# Reading the interface of a TfoX domain minibinder

A phenylalanine on a loop of the target lay among several aromatic side chains of the starting binder. The target was a TfoX N-terminal domain-containing protein from Candidatus Levybacteria, and the binder an 81-residue helical miniprotein.

Target sequence: MELKDLLVEQIETLGQIRFSNSFGWICVYTGKNLFAGYKVVDNNILLLWLILSPDEFKNSLDEGFIKFDFGKTWAEIEITGEDDIQRIIPFLKNAFDYSKEREQIKKLK

Starting binder: SEEIKKEVLAISDEELEKEFVEALSYPSFRKYAKISYDEFLEEMRKQGIKPSDLTLKDFLRYLKKDKPDAVKFFLEFLESQ

Predicted starting complex, target first:
Amino acid sequence: MELKDLLVEQIETLGQIRFSNSFGWICVYTGKNLFAGYKVVDNNILLLWLILSPDEFKNSLDEGFIKFDFGKTWAEIEITGEDDIQRIIPFLKNAFDYSKEREQIKKLK
Amino acid sequence: SEEIKKEVLAISDEELEKEFVEALSYPSFRKYAKISYDEFLEEMRKQGIKPSDLTLKDFLRYLKKDKPDAVKFFLEFLESQ
Repeated sequence: MELKDLLVEQIETLGQIRFSNSFGWICVYTGKNLFAGYKVVDNNILLLWLILSPDEFKNSLDEGFIKFDFGKTWAEIEITGEDDIQRIIPFLKNAFDYSKEREQIKKLK
Repeated sequence: SEEIKKEVLAISDEELEKEFVEALSYPSFRKYAKISYDEFLEEMRKQGIKPSDLTLKDFLRYLKKDKPDAVKFFLEFLESQ
């Protein structure tokens, strides 16, 4: 199973998922909530970014993520093996859950 | 999705252009905007439309109609700044 297939499998486990190509990324939605994006780079390396809650963003920096240039709590990581897939699972779940919180915050403003 | 498309179609062309120009002021966005614009040009070429006949307004109308997720993405980018 290719590394991309393992990532997609983990993403789809979260719930109802929709993928859409935007600006060179495969962007990941639940409903209308954007929470992640990935792409395959040279040498079968995946680049993944997640929109994390502020606390989990801080935690992600201890796990090999770095800030992604698109926003304050957008974190990116290079995925090169199955161990990387396993390490990011909690962060995928946080991004998914946080996207729902962000939607509720927007409604209150 | 149809929810995103409905939401995006409600944005005026003038407001959308203003927001996209704002997004282009950020270097982190520009290279990805070019990727999307090149995809638009290829789609227009398939329809027999030459690049010299196309404008930024044509591109944004294309996104609004055919790629509303891309509009949602760059608006999310702006909100994250």

That phenylalanine, target F23, lay near a patch formed by C27, L34, W49, F70 and W74, with the basic residues R18, K32, R102 and K106 around the site. All structures and binding effects described here were computed, and only experiments could confirm them. Each round applied substitutions to the running best, initially the starting binder.

## The basic rim and the F23 loop

Round 1 combined E76->P and E79->Q in binder helix 5. E76 had rested against target L34 and formed salt bridges with R102 and K106, while E79 also paired with K106. Predicted affinity fell sharply, and the complex could not be modelled reliably. Both charges were gone, and proline probably also disturbed the helix.

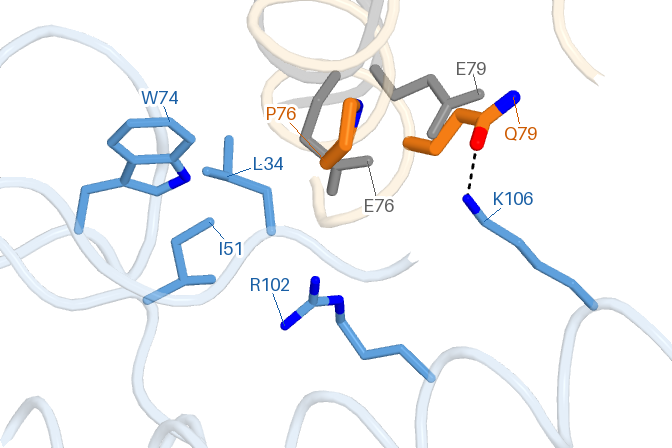
E76->P and E79->Q near target L34, R102 and K106, with old side chains gray, new ones orange and target residues blue. Dashes in these pictures mark polar contacts in a single prediction; the text counts only contacts that most of the models share.

Round 2 made F29->V and D69->Y. Binder F29 had touched target F23; binder D69 had paired with target R18 and hydrogen-bonded to S20 and, through the backbone, Y29. Predicted affinity was far lower, with no dependable binding geometry. Either the smaller hydrophobe or the loss of the acid could have been responsible.

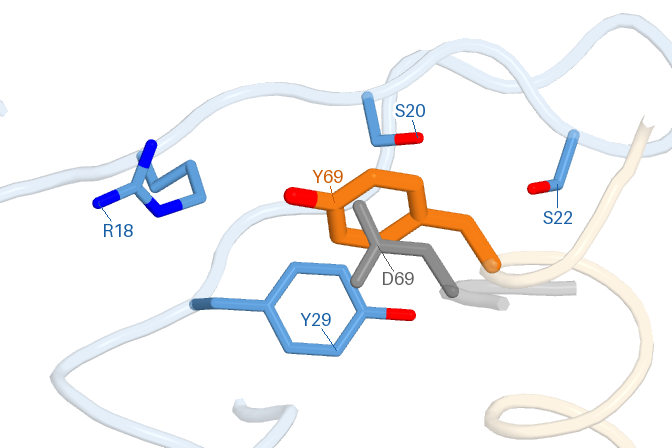
D69->Y beside target R18, S20 and Y29.

In round 3, E3->K and F74->L changed binder residues that had contacted target K32 and F23, respectively. The pair was predicted to impair binding severely, and the binder's placement became uncertain. Lysine may have repelled K32, while leucine offered F23 no ring.

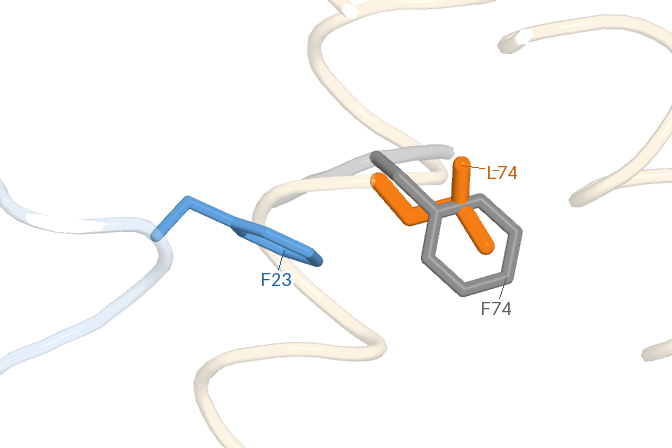
F74->L next to target F23.

Round 4 tested A70->D alone, at a helix 5 position that had touched target F23. Predicted affinity rose, and this design became the running best. The aspartate kept that contact and added a hydrogen bond to target S22, suggesting that a small polar side chain suited this edge of the loop.

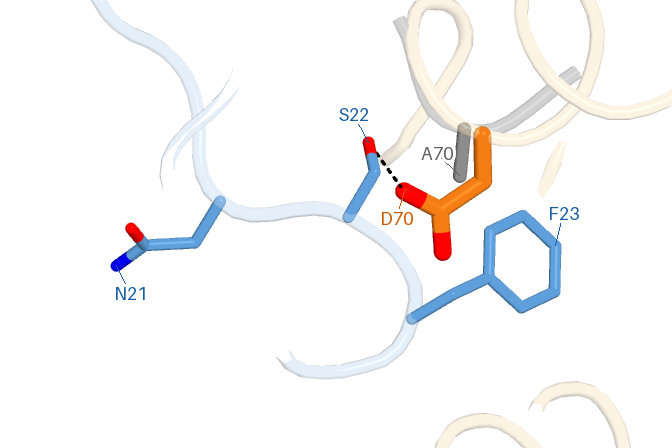
A70->D beside target N21, S22 and F23.

## Helix 3 against F23 and F70

Round 5 paired E7->S with F29->V. Binder E7 had formed a salt bridge with target K32, and F29 had leaned on target F23. Predicted affinity dropped steeply, and no reliable complex emerged. The substitution shared with round 2 cast suspicion on valine at 29, although it was never tested alone.

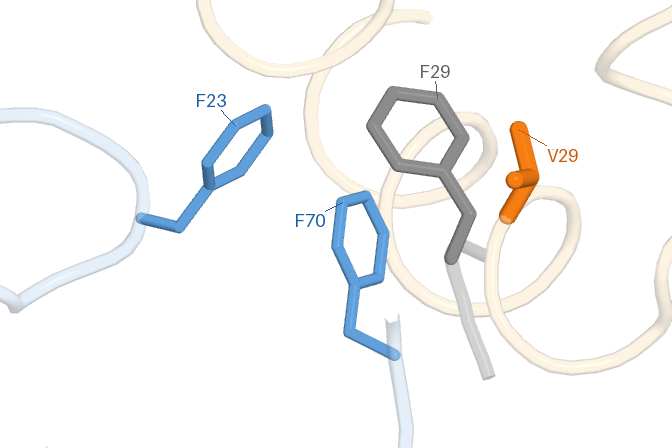
F29->V near target F23 and F70.

Round 6 introduced Y32->A and S36->E in helix 3. Binder Y32 had touched target F23, W25 and F70, and S36 had touched F23. Together they were predicted to improve binding, and both were carried forward. A32 still met F23 and F70, while E36 hydrogen-bonded to the F23 backbone; binder Q81 also gained a backbone hydrogen bond to target K72. Glutamate's longer reach may have secured the loop, or alanine may have let the helix settle more comfortably.

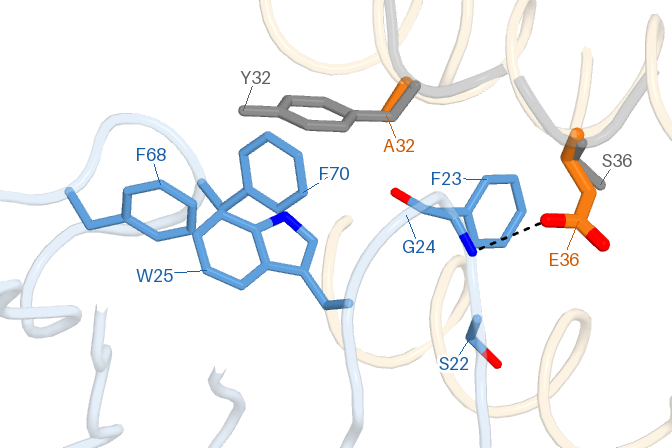
Y32->A and S36->E around target F23, G24, W25 and F70.

Round 7 tried E22->K and S28->A. Binder E22 had no persistent target contact, whereas S28 had touched target D69 and F70 and hydrogen-bonded to the backbone of the former. Predicted affinity was essentially unchanged, so the running best stood. K22 stayed clear of the target and A28 touched only F70, suggesting that the serine's hydrogen bond was dispensable.

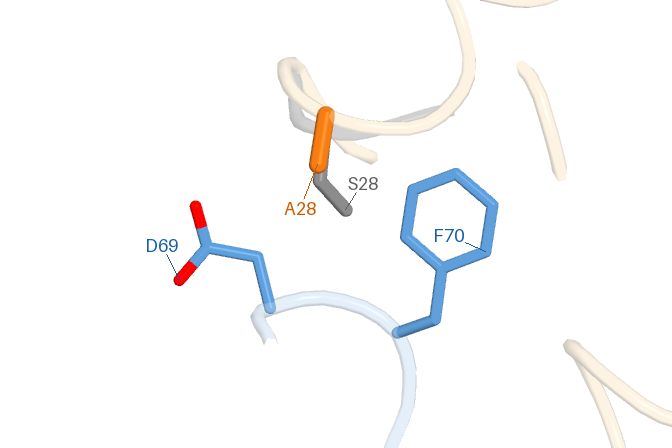
S28->A beside target D69 and F70.

Round 8 combined S28->A with D70->S. Binder S28 had the contacts just described, and D70 had bonded to target S22 and touched F23. Predicted affinity was higher, and both substitutions entered the running best. A28 lay against target D69 and F70, and S70 kept the S22 hydrogen bond and added one involving the backbone, although the bond from binder Q81 to target K72 disappeared. Round 7 hints that the compact, uncharged S70 supplied the gain, but neither round isolated it.

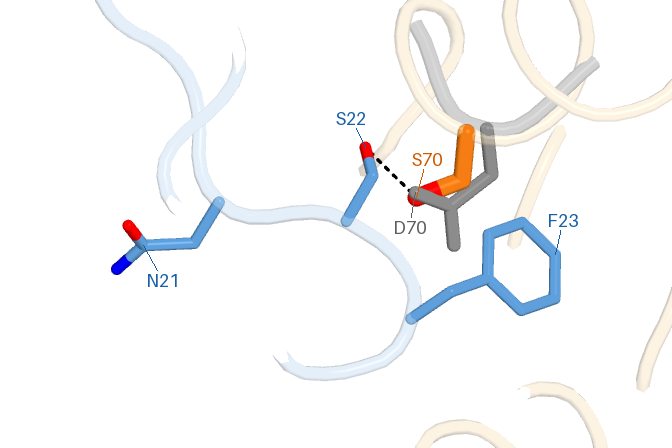
D70->S beside target S22 and F23.

## Helix 5 across the strands

Round 9 made F73->M and S80->D. Binder F73 had reached target S22, F23, C27, L34, W49, F70 and W74; S80 had touched and hydrogen-bonded to W74 and shared a backbone bond with target K72. Predicted affinity fell. M73 no longer reached S22, L34 or W74, and D80 kept only the hydrogen bond to W74. A flexible methionine probably filled the patch less completely than a ring, though the aspartate may have contributed.

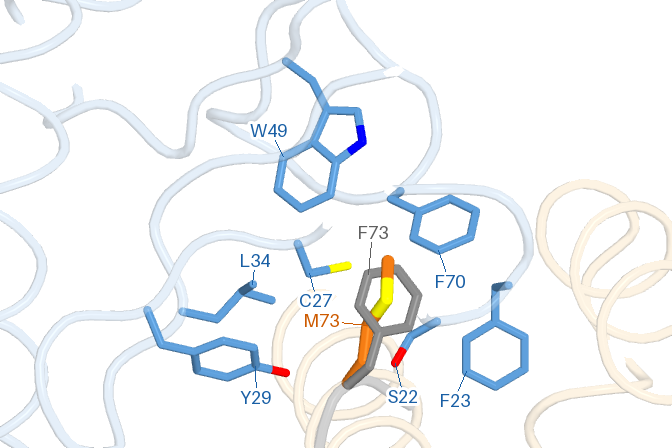
F73->M among target F23, C27, L34, W49 and F70.

In round 10 came D69->K and K72->A. Binder D69 had bonded to target R18, S20 and Y29, while binder K72 had sat near the like-charged target K106. Predicted affinity was much lower. K69 retained the backbone bond to Y29 but lost the salt bridge and the S20 hydrogen bond, and A72 made no lasting contact. Placing a positive charge beside R18 probably outweighed any relief near K106.

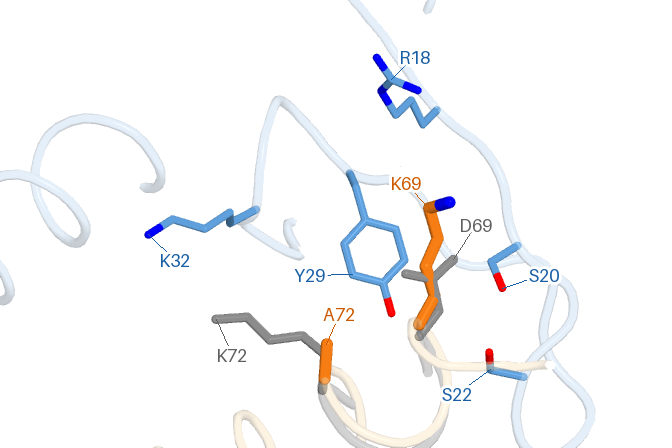
D69->K and K72->A near target R18, S20, Y29 and K32.

Round 11 tested S80->I alone, replacing the serine that had bonded to target W74 and the K72 backbone. This was predicted to impair binding greatly. Isoleucine still touched W74 but made neither hydrogen bond, and binder I4, F20 and E76 lost contacts with target Y29, F23 and L34, respectively. A branched, nonpolar side chain apparently could not replace the hydroxyl and may have shifted the binder.

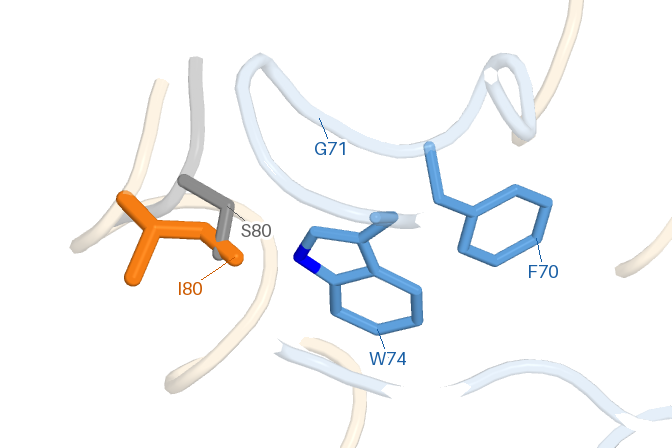
S80->I beside target F70, G71 and W74.

Round 12 joined I35->Y with F73->E. Binder I35 had only grazed target F23 and G24, while F73 had occupied the hydrophobic patch. Predicted affinity plunged, leaving no trustworthy model of the complex. Burying a carboxylate among nonpolar side chains is the likelier cause, although the tyrosine could have crowded the loop.

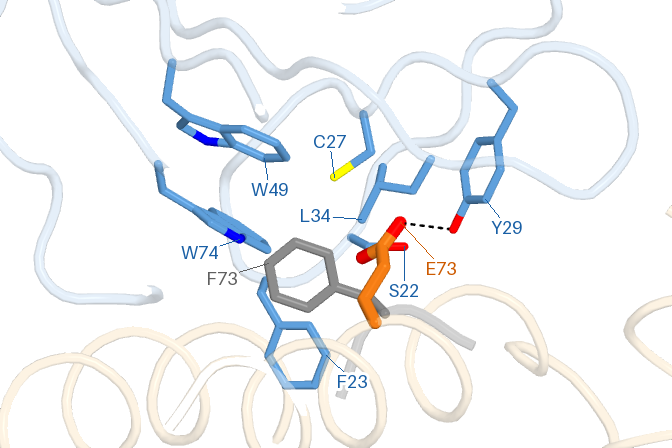
F73->E among target F23, C27, L34, W49 and W74.

Round 13 paired K72->A, at the binder lysine near target K106, with F73->L, at the ring spanning the patch. Predicted affinity was lower. A72 only brushed target Y29, L73 reached just S22 and F23, and binder S80 lost its backbone bond to target K72. Leucine seemed too short to reach the rest of the patch.

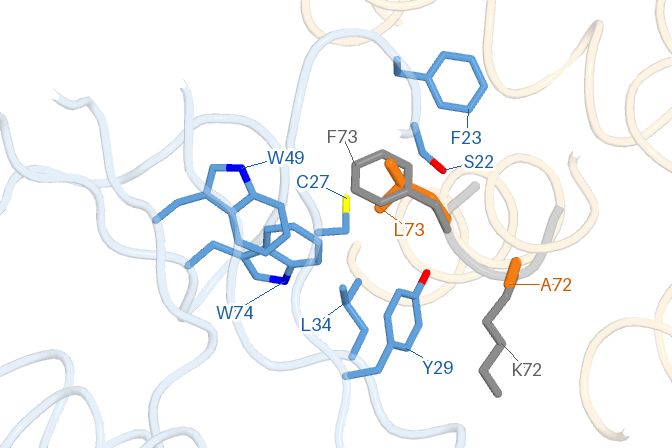
F73->L and K72->A near target F23, Y29, L34, W49 and W74.

## The loop and the charged flank

Round 14 combined E36->S with F73->M, changing the binder glutamate bonded to the target F23 backbone and the ring in the patch. A large fall in predicted affinity followed. S36 touched F23 without the hydrogen bond, and M73 missed target L34, W49 and W74. The loss exceeded that of round 9, which is consistent with a useful role for E36, though the methionine's contacts and companion substitution both differed.

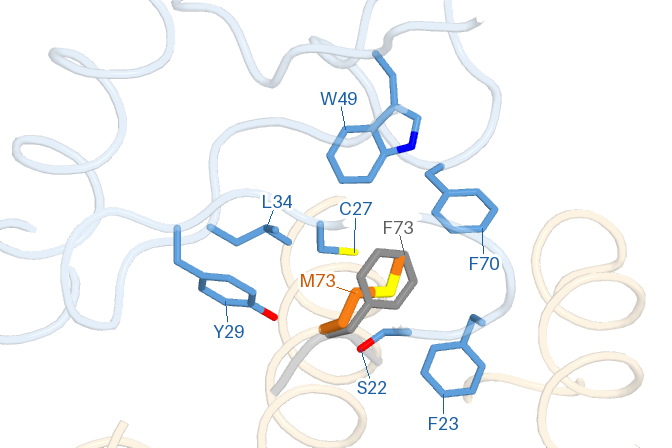
F73->M near target S22, F23, C27, W49 and F70.

Round 15 made F29->Q and E79->Q, where the binder had touched target F23 and formed a salt bridge with K106. These were predicted to impair binding markedly. Q29 only skimmed target F23 and F70, and Q79 kept a neutral hydrogen bond to K106. New contacts from binder A33 and I35 to the loop apparently could not offset the lost ring and charge.

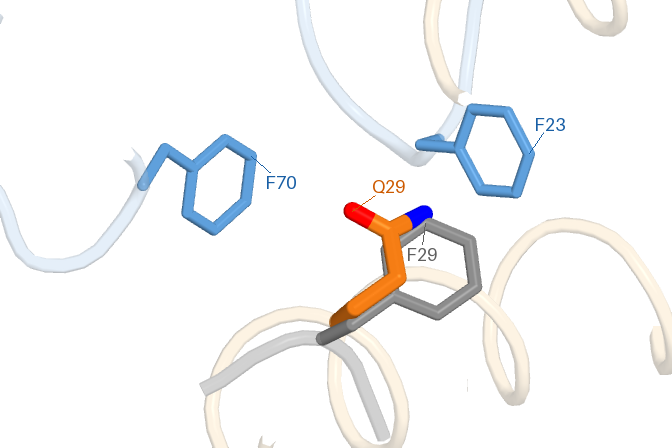
F29->Q near target F23 and F70.

Round 16 tried K72->E and E76->Q. Binder K72 had been close to target K106, and E76 had touched L34 and paired with R102 and K106. Predicted affinity declined. E72 made only glancing contact with target Y29 and K32 and did not pair with K106. Q76 hydrogen-bonded to the backbone of K32 and L34, but the salt bridges were gone, as were binder contacts from S1 to target R18 and from I4 to Y29. Neutral hydrogen bonds were probably a poor exchange for charge pairing here.

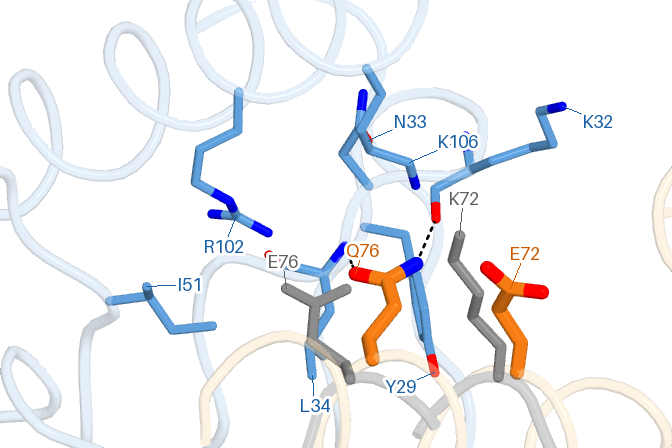
E76->Q and K72->E near target Y29, K32, L34, R102 and K106.

## The whole interface

The best design overall came from round 8 and differed from the start by S28->A, Y32->A, S36->E and A70->S. Its predicted affinity was far higher than the starting binder's, and its interface was modelled with confidence.

Final binder: SEEIKKEVLAISDEELEKEFVEALSYPAFRKAAKIEYDEFLEEMRKQGIKPSDLTLKDFLRYLKKDKPDSVKFFLEFLESQ

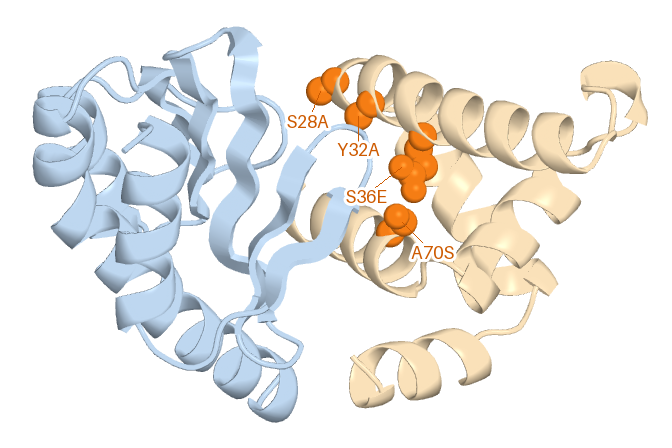
The final complex, with the target pale blue, the binder pale orange and side chains that differ from the start as orange spheres.

The predictions favored phenylalanine at binder position 73, spanning the patch from target F23 to W74, with F29 and F74 also against F23. They favored alanine at 28 and 32, and hydrogen-bonding side chains around the aromatic contacts: E36 for the target F23 backbone, S70 for S22 and S80 for W74. On the rim, they favored binder D69 facing target R18, and E76 and E79 facing R102 and K106. Only positions 70 and 80 were tested singly, so the other preferences are inferred from pairs.

The predictions argued against smaller or charged side chains at binder 73, valine or glutamine at 29, isoleucine at 80, proline within helix 5, and neutralizing or reversing the acids along the basic rim. Replacing binder K72 brought no predicted gain in any pairing tried, despite the like charge nearby.